Biochemist: The target is the N-acyltransferase YncA from Actinomycetes: MSDAPAVPQTPAAAETPQPAPAAGIRAARTEDLAAVRDIYNHYVRTSTVTFDEEETELAVWEHKHELLASTGLPFLVAEDAAGVVLGFAYAQHWRAKSAYRFSAENTIYLSPDAAGRGLGKALLEALLDASAKAGLHELIAVIEPTAAAASIALHHRYGFVDAGHLKGVGVKFGRTLDVLFLQKSL

The starting minibinder is: GLTKKEIRAILRKFYKLVGKLNKALQAGESEKKLEKLGKKVAKYWKKHKKVMKEAEITLLAFNNKKLVIWMVAEGDELKPHIERKPGASQ

Predicted structure:
């Protein structure tokens, strides 16, 4: 069984400043998971922010939610005033070896309908706080750099530093793709 | 072979057991109770090891201010560990 890390991605935020969103950041619930799947699968179909090439089934998200909830790791959603899920974020253990028990890979995705609302910032802030409260020491973001300049800048603003660049390790849409690692101590 | 529904039910029960252990940790329950619950998690993992290995359930970890609990797969067993953090009183 492969223990290679998942490739978490954050879509770029729009340039234009907008008023603070009315949306709240909260723990994900089972009923959010269809929306989470749909957001993720949009990017599976359309971009290199994830190296998944097959759309995920709901059961994948149910499993992830149960794993993270049972171990006290954060799985968060951003929702608007009407309760529509606009984005999600989570932290999961970096790799399945015991020496990594205080290290996690973070993931942030925004609904394409939610760009430019400051939600990436809000989710990352909440994820950092919840990860520290969960007792994690290190977070690692794994980013495909051609699709994610705004995400890289956001992570740098929140104290992530460059921690490695793997060239040519992925292929999607016939394109050869890099992976950038960004790391933050909590 | 097991159906997708049966596999999901096995995993849900496993995570329920893991959640009970973590809740006991967060409630400050004794190390003896934590060890007993950890053994229940390990026993259930071993009973369903084929499902657990396919789902890649090989490391679980959680902590409070005083203790770290972590469980790691070694061969056909999930091995629990409880460690005191530096400075924690007994």
């Amino acid at each position: 069984m492969s223990d290679a890390p998942a490739v978490p991605q954050t879509p770029a935020a729009a340039e234009t400043p907008q008023p603070a969103p009315a949306a709240g950041i909260r723990a994900a619930r089972t009923e959010d998971l269809a929306a989470v799947r749909d957001i993720y699968n949009h990017y599976v179909r359309t971009s290199t922010v994830t190296f998944d090439e097959e759309e995920t089934e709901l059961a994948v998200w149910e499993h992830k939610h149960e794993l993270l909830a049972s171990t006290g790791l954060p799985f968060l959603v951003a929702e608007d005033a009407a309760g529509v899920v606009l984005g999600f974020a989570y932290a999961q253990h970096w790799r399945a070896k015991s020496a990594y028990r205080f290290s996690a890979e973070n993931t942030i995705y925004l609904s394409p309908d939610a760009a430019g609302r400051g939600l990436g910032k809000a989710l990352l802030e909440a994820l950092l706080d919840a990860s520290a409260k969960a007792g994690l020491h290190e977070l690692i973001a794994v980013i495909e750099p051609t699709a994610a300049a705004a995400s890289i800048a956001l992570h740098h603003r929140y104290g992530f530093v460059d921690a490695g660049h793997l060239k040519g390790v992925g292929v999607k849409f016939g394109r050869t793709l890099d992976v950038l690692f960004l790391q933050k101590s909590l | 072979g097991l159906t997708k529904k049966e596999i999901r039910a096995i995993l849900r029960k496993f995570y329920k057991l893991v959640g009970k252990l973590n809740k006991a940790l967060q409630a400050g329950e004794s190390e003896k109770k934590l060890e007993k619950l950890g053994k229940k998690v390990a026993k259930y993992w071993k009973k369903h090891k084929k499902v657990m290995k396919e789902a890649e359930i090989t490391l679980l970890a959680f902590n409070n201010k005083k203790l770290v609990i972590w469980m790691v797969a070694e061969g056909d067993e999930l091995k629990p560990h409880i460690e005191r953090k530096p400075g924690a009183s007994q």

All structures and binding effects here are predictions, with no binder made or tested.

What does Y15F, in the binder's first helix, do?

Structural biologist: It makes a better predicted binder, which becomes the parent. Both rings lie against the target's H63, E66, L67 and S70, but phenylalanine gives up tyrosine's hydrogen bond to H63. Elsewhere, binder I57 gains contact with H63, and binder R8 loses its salt bridge to target E62. Perhaps the hydroxyl's bond does not repay the cost of shedding water.

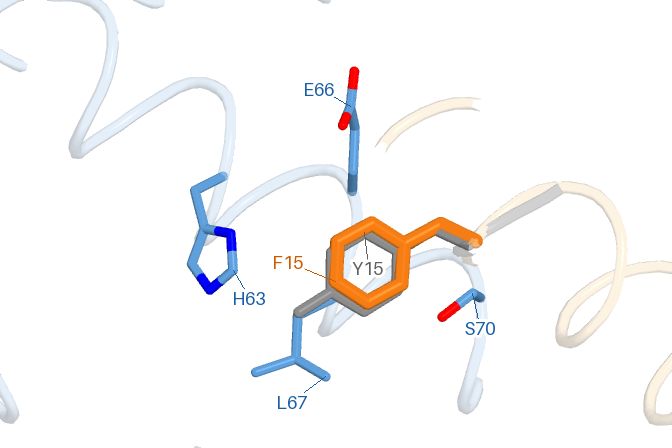
Y15F beside target H63, E66, L67 and S70, with the old side chain gray, the new one orange and target residues blue. In every panel, a dashed line is a polar contact in that particular model; the text follows the consensus of the predictions, so the two can differ.

Biochemist: How about E56I, in a binder loop?

Structural biologist: Computed binding goes down, so E56 stays. The glutamate touches target M1 and hydrogen-bonds to the backbone of S2, whereas isoleucine finds no lasting partner. Binder L59 also loses touch with target K97. A polar side chain seems better suited to this spot near the target's N-terminus.

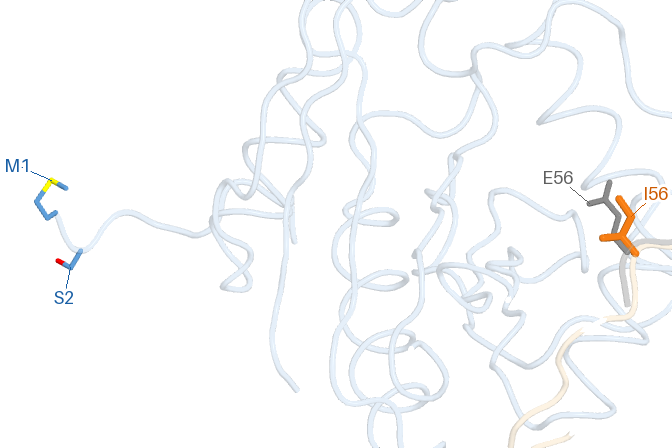
E56I with target M1 and S2.

Biochemist: And T58E, further along that loop?

Structural biologist: Predicted binding is essentially unchanged, and the parent keeps T58. Threonine only grazes target A96, as does glutamate, so the new charge has no evident partner. Next door, binder L59 trades contact with target S98 for H93.

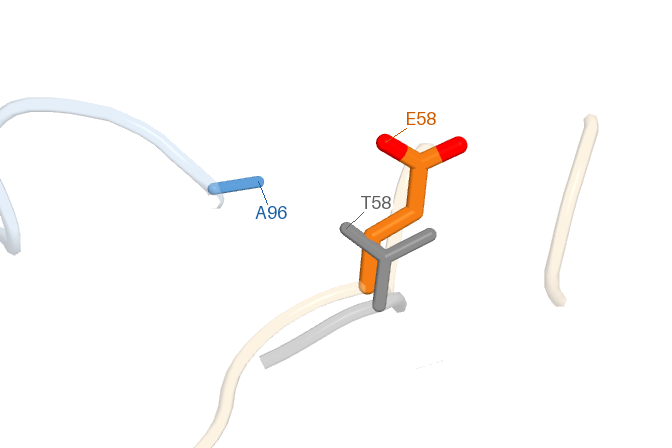
T58E with target A96.

Biochemist: What happens with L59Q, in the binder's first strand?

Structural biologist: That design underperforms badly in silico and is dropped. Leucine rests against the target's loop residues A96, K97 and S98. Glutamine keeps A96, reaches H93 and hydrogen-bonds to the backbone of R95. Binder R8 regains target E62, and binder L11 replaces I57 against target H63. The new contacts apparently cannot make up for a nonpolar side chain fitted against this loop.

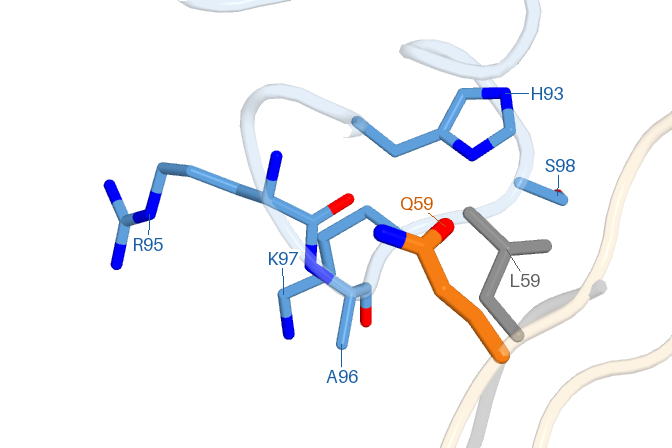
L59Q among target H93, R95, A96, K97 and S98.

Biochemist: How does L11E, in the first helix, fare?

Structural biologist: It is predicted to boost binding and is carried forward. Leucine only skims target H63, while glutamate forms a hydrogen bond with it. Binder R8 also gains salt bridges to target E62 and E66. A carboxylate is a natural acceptor for a histidine NH, though the benefit could come from that bond, the salt bridges or both.

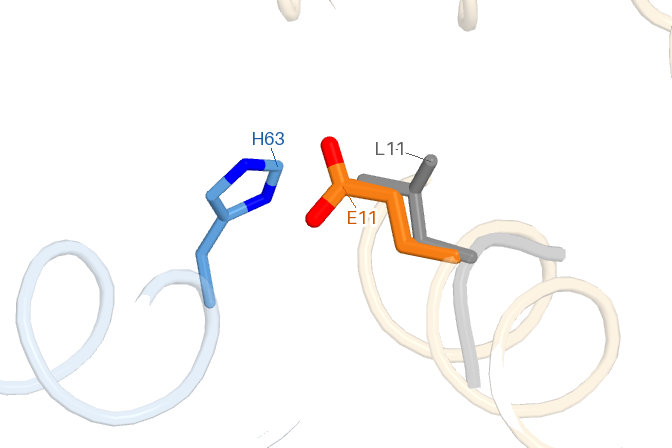
L11E with target H63.

Biochemist: With E11 in place, what does the reversal F15Y do?

Structural biologist: It gives a poorer predicted binder, so F15 remains. Tyrosine restores its hydrogen bond to target H63 and covers the same H63, E66, L67 and S70 surface, while binder E56 picks up contact with target S2. Phenylalanine comes out ahead with either leucine or glutamate at binder position 11, suggesting that this patch prefers a ring without the hydroxyl.

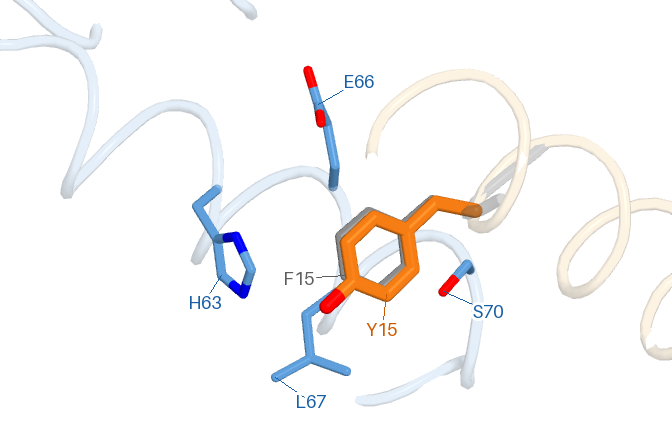
F15Y against target H63, E66, L67 and S70.

Biochemist: What about N22R, later in the same helix?

Structural biologist: It underperforms the parent in silico and is set aside. Asparagine hydrogen-bonds to the backbone of target S70. Arginine does too, adding a bond to the backbone of A69 and contact with T71 and G72. These contacts do not explain the decline, although pinning down a long, charged side chain without an acidic partner may be costly.

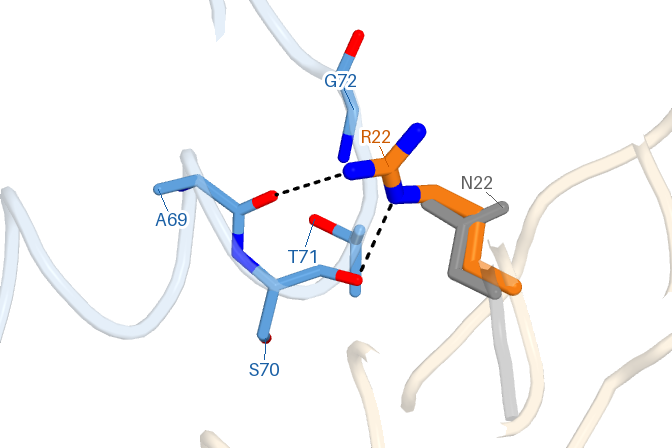
N22R near target A69, S70, T71 and G72.

Biochemist: And V68D, in the binder's second strand?

Structural biologist: Computed binding goes up, and this design is the new parent. Valine leans on target F102. Aspartate preserves that contact and adds a salt bridge to the neighboring R101. The likely advantage is a complementary charge on a side chain that is still short.

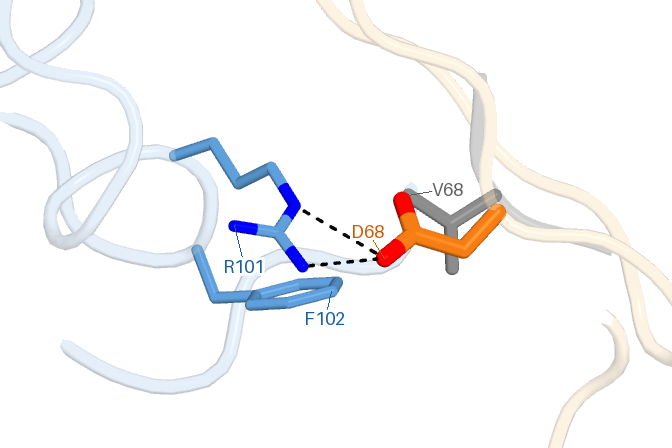
V68D with target R101 and F102.

Biochemist: What comes of R8P, in the first helix?

Structural biologist: It is predicted to diminish binding, so R8 is retained. Arginine pairs with the target's acidic E62 and E66, while proline makes no consistent contact. Losing those salt bridges is the simplest explanation, but proline also lacks a backbone NH and may disturb the helix.

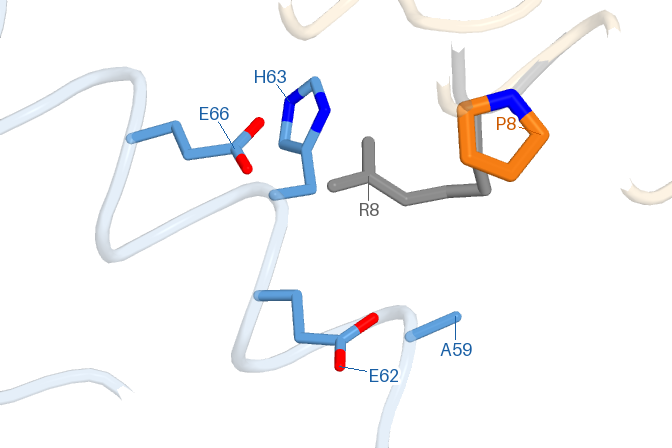
R8P opposite target A59, E62, H63 and E66.

Biochemist: Back in the second strand, how does D68L compare with the parent?

Structural biologist: It is a far poorer predicted binder and is not kept. Leucine touches target R101 and F102 but cannot form aspartate's salt bridge, and binder A61 loses contact with R101 too. Binder L59 and V72 gain contacts with target H93 and S98, respectively, and binder N63 bonds to the backbone of target A134. The losses around R101 appear to outweigh these additions.

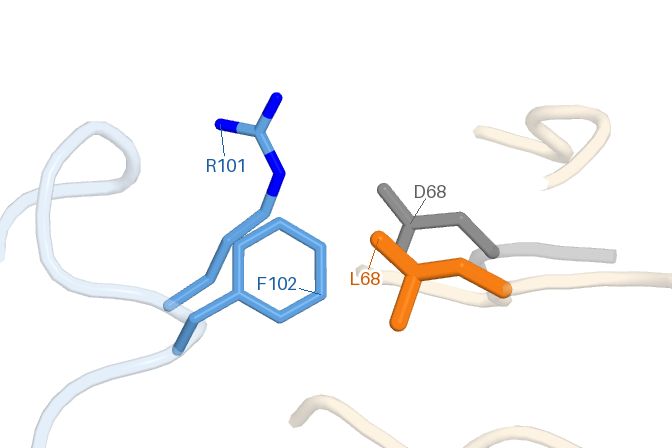
D68L with target R101 and F102.

Biochemist: What does D68Y do at that position?

Structural biologist: Computed binding falls sharply, and D68 stays. Tyrosine keeps contact with target F102 and hydrogen-bonds to H137, but the salt bridge to R101 is gone. As with leucine, binder N63 and V72 gain contacts while A61 parts from target R101. A hydrogen bond elsewhere seems no replacement for the charge pair.

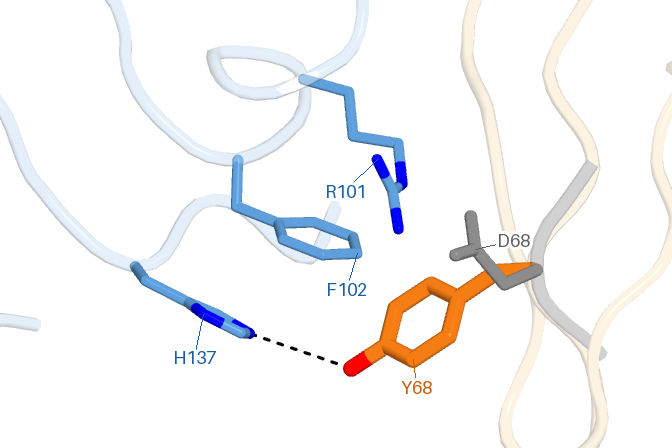
D68Y with target R101, F102 and H137.

Biochemist: How about T58W, in the loop before the first strand?

Structural biologist: It performs about level with the parent in silico and is not adopted. Tryptophan settles against target A96, which threonine only brushes. Since neither an acid nor a large ring shifts the prediction appreciably, this side chain probably contributes little.

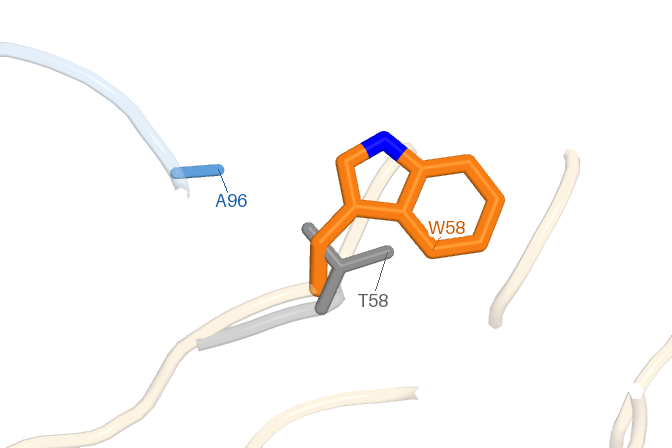
T58W with target A96.

Biochemist: And N63Q, in the first strand?

Structural biologist: Computed binding holds roughly steady, so the parent keeps N63. Asparagine sits at the edge of target F102, A134 and G135. The longer glutamine makes fuller contact with F102 and G135 and hydrogen-bonds to the G135 backbone. Meanwhile, binder R12 loses its salt bridge to target E66, so gain and loss may cancel.

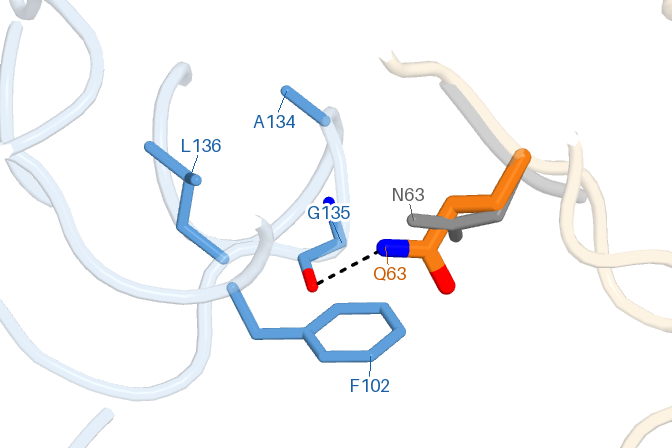
N63Q near target F102, A134, G135 and L136.

Biochemist: What is the effect of L60T, in the same strand?

Structural biologist: This substitution is predicted to diminish binding greatly, and L60 is kept. Leucine presses against target T71, which the shorter threonine hardly reaches. Binder V72 gains contact with target S98 without rescuing the design. Leucine's length and nonpolar surface probably fill space that threonine leaves open.

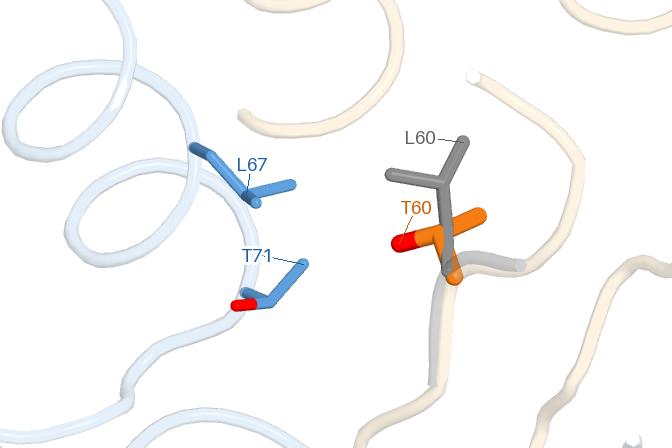
L60T with target L67 and T71.

Biochemist: How does D68F, in the second strand, turn out?

Structural biologist: It underperforms by a wide margin in silico and is discarded. Phenylalanine maintains contact with target F102 but forfeits the salt bridge to R101. Binder R12 also loses its bridge to target E66, while binder N63 gains a bond to the backbone of target A134. Leucine, tyrosine and phenylalanine all trail aspartate by more than valine does, which suggests that bulk adds to the cost of the missing charge.

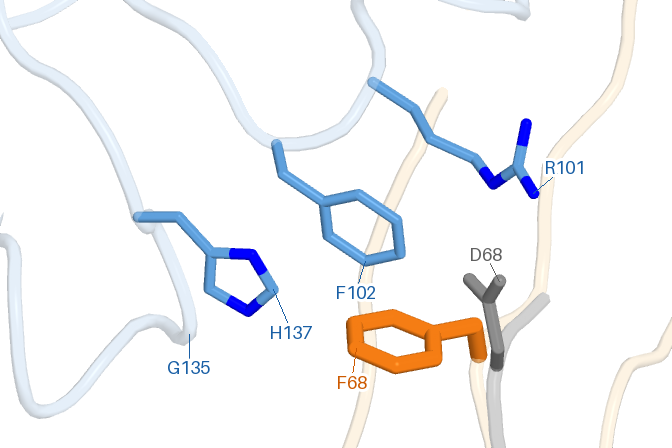
D68F among target R101, F102, G135 and H137.

Biochemist: Which design is best overall?

Structural biologist: The one combining L11E, Y15F and V68D. It is a far better predicted binder than the starting design, and its interface is modelled with confidence. Its sequence is: GLTKKEIRAIERKFFKLVGKLNKALQAGESEKKLEKLGKKVAKYWKKHKKVMKEAEITLLAFNNKKLDIWMVAEGDELKPHIERKPGASQ

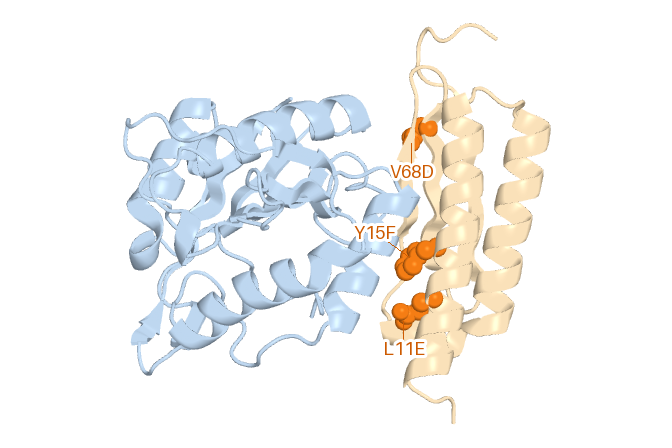
The whole final complex, with the target pale blue, the binder pale orange and the side chains from L11E, Y15F and V68D as orange spheres.

Biochemist: So what does this target want from a binder?

Structural biologist: The predictions favor nonpolar contacts flanked by well-matched polar ones, on two target surfaces. Along the target helix running through E62 to T71, they favor phenylalanine at binder position 15, a glutamate at 11 to accept a hydrogen bond from target H63, and an arginine at 8 to meet target E62 and E66. At binder position 60, leucine's reach to target T71 appears important, and at 22 a small amide is preferred to arginine.

On the target loop spanning A96 to F102, they favor leucine at binder position 59 and a short acid at 68 to pair with target R101. Binder R12, V18, I57 and F62 also meet the helix, and A61 and W70 the loop, but no substitution probes their preferences.

The changes to avoid in the binder, by these predictions, are above all bulky uncharged residues at 68 and polar replacements such as glutamine at 59 or threonine at 60. Proline at 8, tyrosine at 15 and isoleucine at 56 are also disfavored, the last even though binder E56 ends up near the like charge of target D3. Binder positions 58 and 63 tolerate the substitutions tried without benefiting, so an extra contact alone is no assurance of better predicted binding.